Target, a DUF4087 domain-containing protein from Gammaproteobacteria: MKYFVILVSCIIIFSLWPSWSDGPYEVYWIDGEKSLGYSLGEGAYIRRIESPRKMEANEKYISMYACPDDSCGFYYIDKTKDHQFAEASEFVFGPYTKAKFMELQQTMLLPKLDTE

Starting antibody Fv: VH: DVQLQESGPSLVKPSQTLSLTCSVTGDSRRSNFWSWIRKFPGNRLEYMGYVTSSRLGLYNPSLKSRISITRDTSKNQYYLDLNSVTTEDTATYYCANGSLSYWGQGTLVTVSA VL: DIVLTQSPATLSVTPGNSVSLSCRASQSVEFLLHWYQQKSHESPRLLIKYADELESGIPSRFRGRGRGTRFRLSINSVETEDFGMYFCQQSSGSTLTFGGGTKLEIK

The two are predicted to dock like this:
């Protein structure tokens, strides 16, 4: 009984944790739609990108592969400039082709994405 | 581009609720939140708060007990409700996008008996 | 709240001369400081974002500088259409705040 309650509690807590996060940036779902957002706390977000598939972060940037409106491309966020009062278009950059994004990865030291 | 236009009463009596509408044309997809700002006589600007595309309003603490900012996504409209107004709430009210790069033309609201 | 103090309150200038307007923050806002112009009977107009980035469509005679707590807006060779109010605004704090404004008027 005691161990079952502890196990169930851990599962419930773990299920409420965001599936991906990096500081204020979290993946979230509204109406079955996946987004990456800037968290304001208490379940509130300002959207940065729709339909993220892959994300990697370093201290300065988030690299993303995402498919907003079913059109896929590569994106990055400049975390050093982004903030809770910014529009996404200010510090979310993209879409880029894979070739262009690999070029940016080298020149800006963006996090590498696992593109298997 | 985005165009914003405020509408609502120009005169409100003390203790009533001030209700304004912001109508947005040309763009919901490029902005994730919408703001209300007011300018008092004497040129003082005050940021009032915003509402996100997902529903939540976040407010200037000085107004938190009296303010509500909401939206109707089907009409591309955003609403300001300010409760229990006094003559000190007389101001020109503006709606704007989140980065404050697009502003409505403003509407003067006078609070007077 | 972060208090923004603008100086001078009024600045009189002959067209063709250059001016500099000051904005000081009560605590560091890093680069999150923006400048607006508001002419009589118009809405505020964004001039400079993020301390030094000129907004699209704004003449290059406007320049912003600063970081932390001290910021300036420069207008090189003031033109007659430049007269009006200028406000700084910060986006670093828990809420946005504006400075009290500087009135730029003809001498």
């Amino acid at each position: 009984m005691k161990y079952f309650v502890i196990l169930v509690s851990c599962i419930i807590i773990f299920s409420l944790w965001p599936s991906w996060s990096d500081g204020p940036y979290e993946v979230y779902w509204i109406d079955g739609e996946k987004s990456l957002g800037y968290s304001l706390g208490e379940g509130a977000y300002i959207r940065r990108i729709e339909s993220p598939r892959k994300m990697e972060a370093n201290e300065k940037y988030i690299s993303m592969y995402a498919c907003p409106d079913d059109s896929c491309g590569f994106y990055y966020i400049d975390k050093t400039k982004d903030h809770q009062f910014a529009e996404a278009s200010e510090f979310v950059f993209g879409p880029y082709t894979k070739a262009k994004f690999m070029e940016l990865q080298q020149t800006m030291l963006l996090p590498k994405l696992d593109t298997e | 581009d985005v165009q914003l236009q405020e509408s609502g009463p120009s005169l409100v009596k003390p203790s009533q609720t001030l209700s304004l509408t912001c109508s947005v044309t040309g763009d919901s997809r490029r902005s994730n939140f919408w703001s209300w700002i007011r300018k008092f006589p004497g040129n003082r600007l005050e940021y009032m708060g915003y509402v996100t595309s997902s529903r939540l309003g976040l407010y200037n603490p000085s107004l938190k007990s009296r303010i509500s900012i909401t939206r109707d996504t089907s009409k591309n409209q955003y609403y300001l409700d300010l409760n229990s107004v006094t003559t000190e709430d007389t101001a020109t009210y503006y709606c704007a996008n989140g980065s404050l790069s697009y502003w409505g033309q403003g509407t003067l609201v006078t609070v007077s008996a | 709240d972060i208090v923004l103090t603008q100086s001078p309150a009024t600045l009189s200038v002959t067209p063709g001369n250059s001016v500099s307007l000051s904005c000081r923050a009560s605590q560091s806002v890093e680069f999150l400081l923006h400048w607006y112009q508001q002419k009589s009977h118009e809405s505020p107009r964004l001039l400079i974002k993020y301390a030094d980035e000129l907004e699209s469509g704004i003449p290059s005679r406007f320049r912003g500088r600063g970081r932390g707590t001290r910021f300036r807006l420069s207008i090189n060779s003031v033109e007659t259409e430049d007269f009006g109010m200028y406000f700084c605004q910060q986006s670093s704090g828990s809420t946005l705040t504006f400075g009290g404004g500087t009135k730029l008027e003809i001498k």

Antibody residues are marked HC (heavy chain) or LC (light chain), and unmarked residues belong to the target. Numbering runs sequentially along each chain.

The site combined strand residues, including L40, A44, I46 and R47, with a loop and short helix spanning H83 to E90. Initially, the first two HC binding loops lay against the strands, both chains surrounded F85, and LC Y50 met H83 and E90. All structures were predicted, and each outcome came from comparing computed interfaces rather than from measurement.

## Candidate 1

Versus the starting design, HC S31L was predicted to bind about equally well. The serine had hydrogen-bonded to E87, whereas leucine packed against it, so one modest interaction seemingly replaced another. The starting sequence remained the working design.

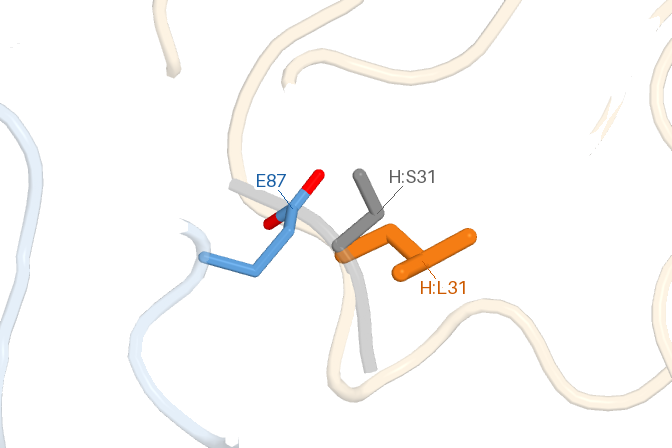
HC S31L beside E87, with the old side chain gray, the new one orange and the target blue. Only one of the repeated predictions is pictured each time, with dashes for its possible hydrogen bonds; some don't hold up in repeat predictions, and the text doesn't count them.

## Candidate 2

Applied to this antibody, LC Y50N was predicted to be detrimental to binding. The tyrosine had hydrogen-bonded to H83 and E90 and rested against both, as well as F91. Asparagine could not be placed reliably, but it probably lacked the reach and broad ring face for that role. The tyrosine stayed.

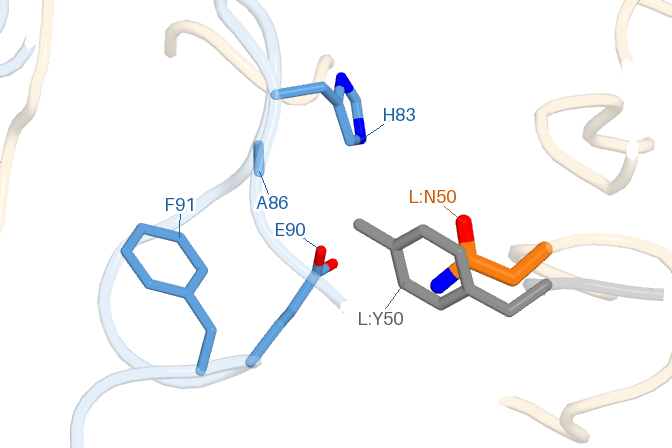
LC Y50N with H83, A86, E90 and F91.

## Candidate 3

The binder was altered by HC F33M, and its modelled grip stayed much as it was. Phenylalanine had touched I46, F85 and A86. Methionine kept the first two, while HC L56 picked up G43. A flexible hydrophobic chain appeared able to stand in for the ring, but it was not adopted.

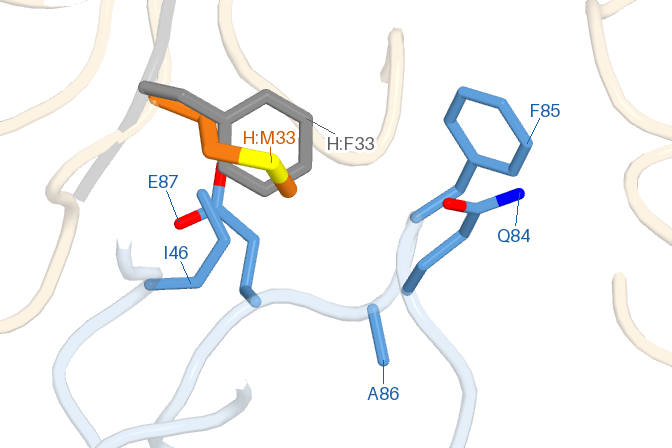
HC F33M with I46, F85 and A86.

## Candidate 4

A variant combining HC F33W/S54R with LC L32V was built from the working design and was the weaker predicted binder. None of the new residues had a dependable position. Tryptophan may have crowded I46 and F85, arginine may have been repelled by R47, and valine may have fallen short of H83, which LC L32 had touched. These effects could not be separated, and all three substitutions were dropped.

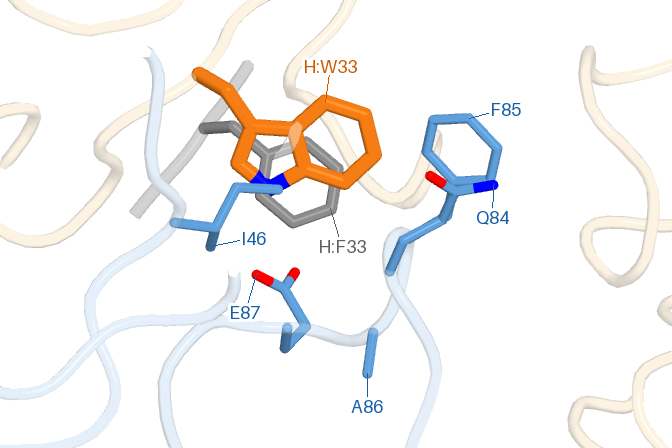
HC F33W with I46 and the loop from Q84 to E87.

## Candidate 5

When the binder carried HC S54D, its predicted affinity rose. This serine in the second HC loop had only grazed I30 and Y45. Aspartate formed a salt bridge with R47, hydrogen-bonded to Y28 and packed against I30, suggesting that a short acid suited this patch of positive charge and hydrogen-bond donors. Elsewhere, HC N32 gained a bond to the A88 backbone and HC S31 lost its bond to E87. This became the working design.

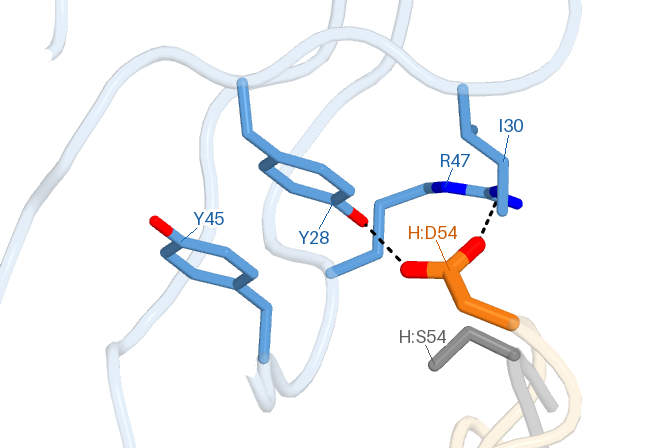
HC S54D with Y28, I30, Y45 and R47.

## Candidate 6

With HC D54F/R55G and LC S91A, affinity was expected to decrease sharply. The HC substitutions removed the side chains that formed salt bridges with R47 and D31, while the LC substitution trimmed a neighbor of F85. Losing both charge pairs was a plausible cause, although the new arrangement was uncertain. The candidate was set aside.

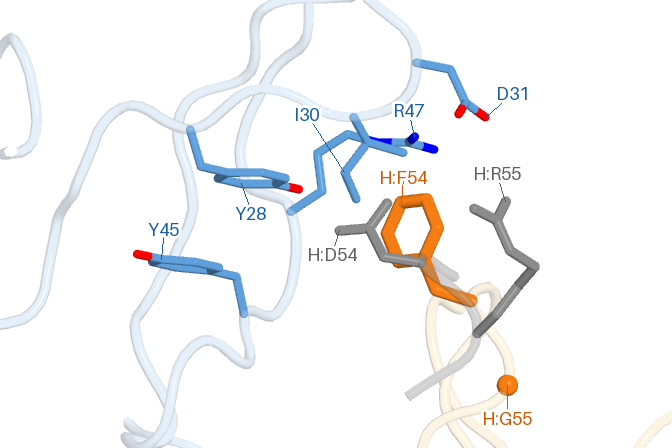
HC D54F/R55G with Y28, I30, D31 and R47.

## Candidate 7

Compared with the working design, HC T52V/L56F with LC F31Y bound about as well in the prediction. The three positions kept their respective partners, I46, A44 and K81, and the larger HC F56 also reached L40. HC S31 regained its bond to E87 as HC N32 lost its bond to A88. The extra bulk brought no net advantage, and nothing was carried forward.

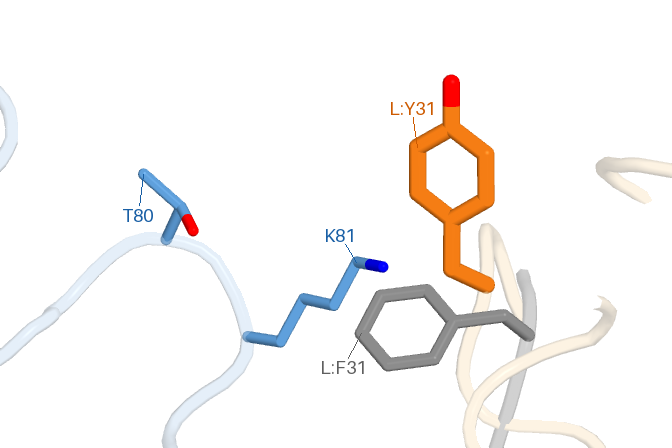
LC F31Y with T80 and K81.

## Candidate 8

Introduced together, HC F33L/T52L/L58W were predicted to be highly detrimental. The original residues had covered a hydrophobic patch formed by L40, I46 and F85, and their replacements could not be positioned with confidence. Enlarging HC positions 52 and 58 may have overfilled the space, but no substitution was tested alone. The working design stood.

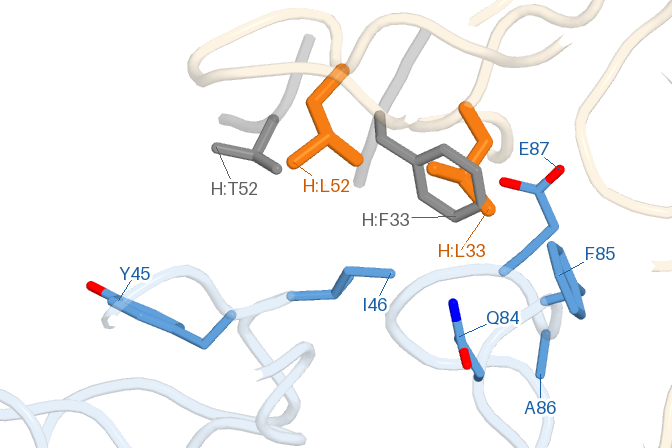
HC F33L/T52L with Y45, I46 and F85.

## Candidate 9

The antibody received HC S31L/F33L and LC S94T, and its modelled grip tightened. HC L31 packed against E87, which the serine had by then only brushed. HC L33 retained I46 and F85 and added packing and a backbone hydrogen bond to E87. LC T94, like the serine before it, only skimmed Q84 and F85.

Nearby, HC Y47, HC Y50 and LC Y50 gained packing, while HC N32 lost contacts with I46, R47 and A88. Both leucines had appeared in discarded candidates, so context probably mattered. All three substitutions entered the working design.

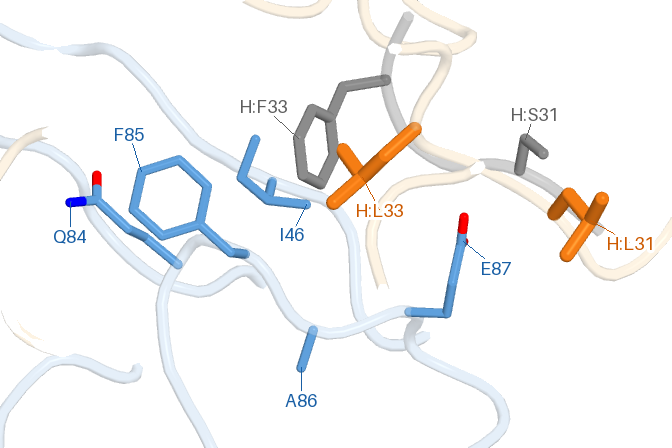
HC S31L/F33L with I46, F85 and E87.

## Candidate 10

The HC L56T variant was predicted to be neither stronger nor weaker than the working design. Threonine lay against A44 as leucine had, suggesting that this contact did not need a large side chain. HC D54 and HC R55 recovered contacts with Y28, I30 and D31, while HC Y50 left I46. The substitution was not kept.

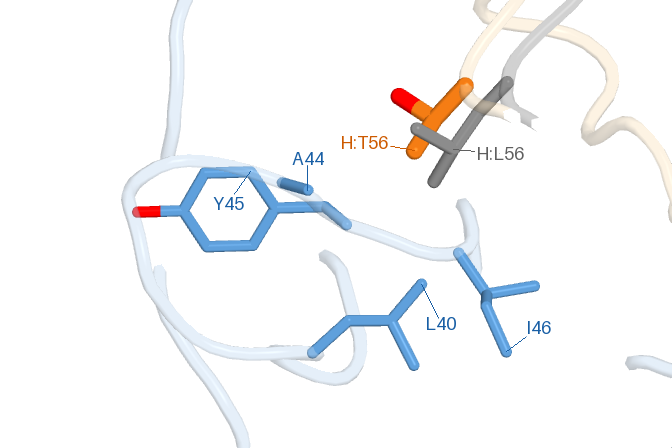
HC L56T with L40, A44, Y45 and I46.

## Candidate 11

When the antibody carried HC R29I/L56T and LC F31N, its computed affinity rose. HC T56 still met A44, HC position 29 had no stable partner just before or after the change, and LC N31 gave up the phenylalanine's packing against T80 and K81.

These local contacts did not explain the gain, which may have come from an accompanying shift in pose. The first HC loop lost contacts with E87, while HC R30 gained a salt bridge with E50 and a backbone hydrogen bond to R47, and HC L31 settled against R47. This candidate became the working design.

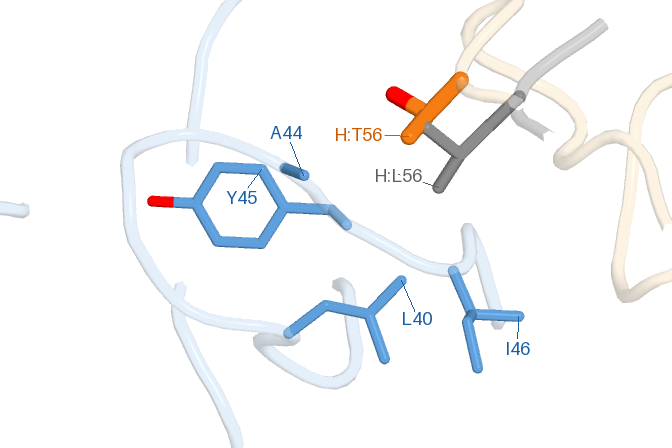
HC L56T shown with the strand residues L40, A44, Y45 and I46.

## Candidate 12

With HC T52S/S53A/D54E, predicted affinity fell steeply. Glutamate preserved the aspartate's partners, and HC S52 gained a bond to the Y45 backbone. However, alanine lacked the hydroxyl with which HC S53 had bonded to the R47 backbone, and HC N32 lost its bonds to R47 and R48. Together, these conservative changes apparently disturbed the hydrogen bonding along the strand. They were discarded.

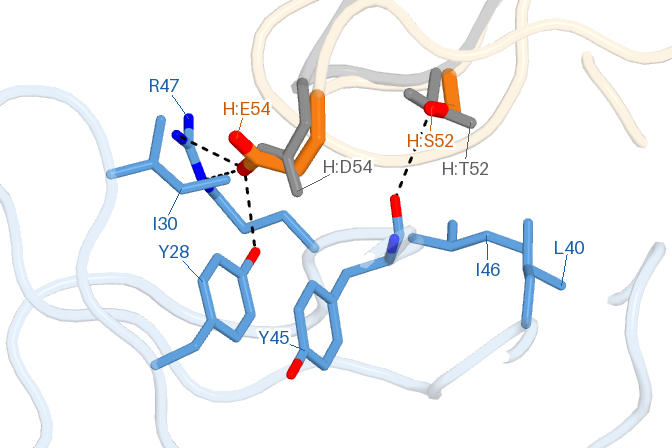
HC T52S/D54E with Y28, I30, Y45 and R47.

## Candidate 13

Versus the working design, HC N32D/G98H with LC Y50V was predicted to bind far worse. HC D32 lost the asparagine's bonds to R47 and R48, and LC V50 lost the tyrosine's hold on H83 and E90. In the third HC loop, histidine added a bond to the Q84 backbone and packing against F85, evidently too little to compensate. None was retained.

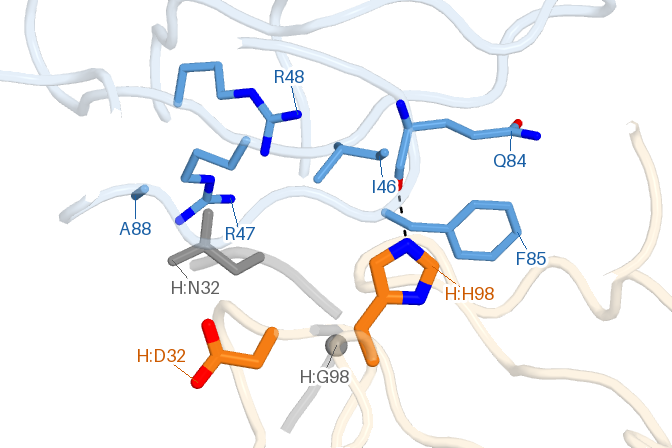
HC N32D/G98H with R47, R48, Q84 and F85.

## Candidate 14

Applied together, HC T56I/G57A and LC T94S were predicted to be neutral for binding. Isoleucine kept the contact with A44, alanine found no lasting partner, and serine remained at the edge of F85. HC S53 lost its bond to R47, suggesting that this bond alone was not decisive. The working design was unchanged.

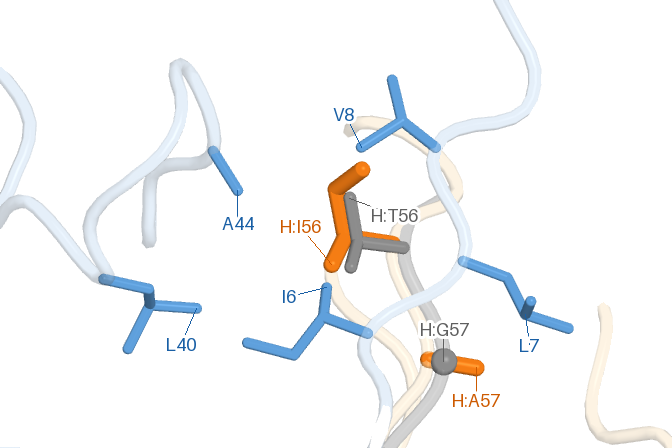
HC T56I/G57A with L40 and A44, the old binder overlaid on the new pose.

## Candidate 15

The binder was altered by HC L31Q, which loosened its modelled grip. Leucine had packed against R47 and E50, whereas glutamine touched only R47. Charged side chains have nonpolar stems, which leucine may have covered better than a polar amide could. The leucine was kept.

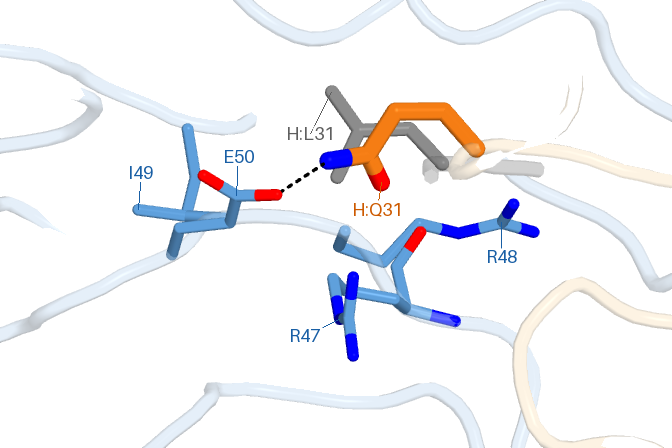
HC L31Q with R47, R48, I49 and E50.

## Candidate 16

The HC L31Y variant, built from the working design, was the weaker predicted binder. Tyrosine extended the leucine's contacts to R48 and I49 and hydrogen-bonded to E50, but HC N32 lost its bonds to R47 and R48. The bulky ring may have gained its contacts by displacing its neighbor, and it was not adopted.

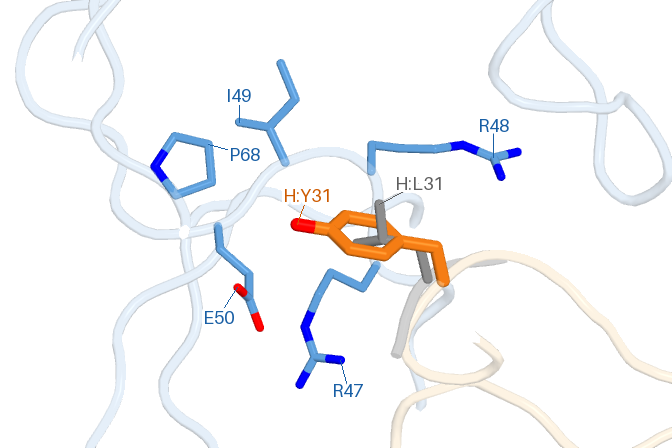
HC L31Y with R47 through E50 and P68.

## The resulting design

Candidate 11 was the best overall, carrying HC R29I/S31L/F33L/S54D/L56T and LC F31N/S94T. It was predicted to bind far better than the starting antibody, with moderate confidence in the modelled interface.

Final sequence: VH: DVQLQESGPSLVKPSQTLSLTCSVTGDSIRLNLWSWIRKFPGNRLEYMGYVTSDRTGLYNPSLKSRISITRDTSKNQYYLDLNSVTTEDTATYYCANGSLSYWGQGTLVTVSA VL: DIVLTQSPATLSVTPGNSVSLSCRASQSVENLLHWYQQKSHESPRLLIKYADELESGIPSRFRGRGRGTRFRLSINSVETEDFGMYFCQQSSGTTLTFGGGTKLEIK

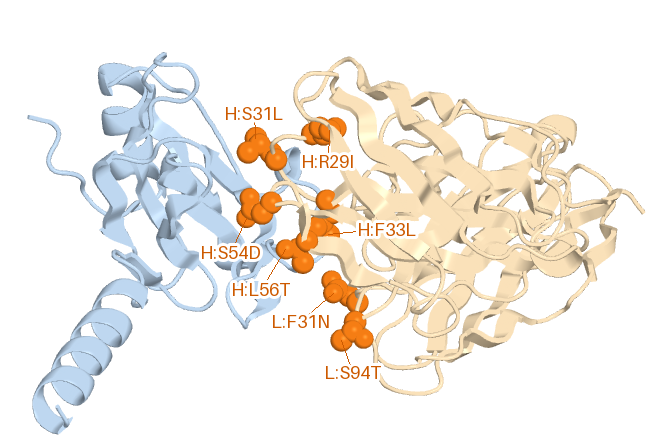
The final complex, with the target pale blue, the binder pale orange and side chains that differ from the start as orange spheres.

Along the target's strands, the predictions favored complementary charges and well-placed hydrogen bonds. The clearest case was HC D54 facing Y28 and R47, the only gain traced to a single substitution. HC R30 and HC R55 paired with E50 and D31, while HC N32 and HC S53 bonded to the R47 backbone. Leucine was preferred to glutamine or tyrosine at HC position 31, whereas HC position 56 accepted several side chains against A44.

At the loop and helix, the favored designs had a medium-sized hydrophobic residue at HC position 33, spanning I46 and F85, and a tyrosine at LC position 50, engaging H83 and E90. HC Y50, LC S91 and LC L96 also surrounded F85, and polar HC N97 and HC S99 bonded to E87.

The predictions argued against shrinking LC Y50, and against combinations that stripped the charges from HC positions 54 and 55 or enlarged both HC positions 52 and 58. They also disfavored new contacts gained at the expense of the hydrogen bonds from HC N32 to R47 and R48 in the final pose.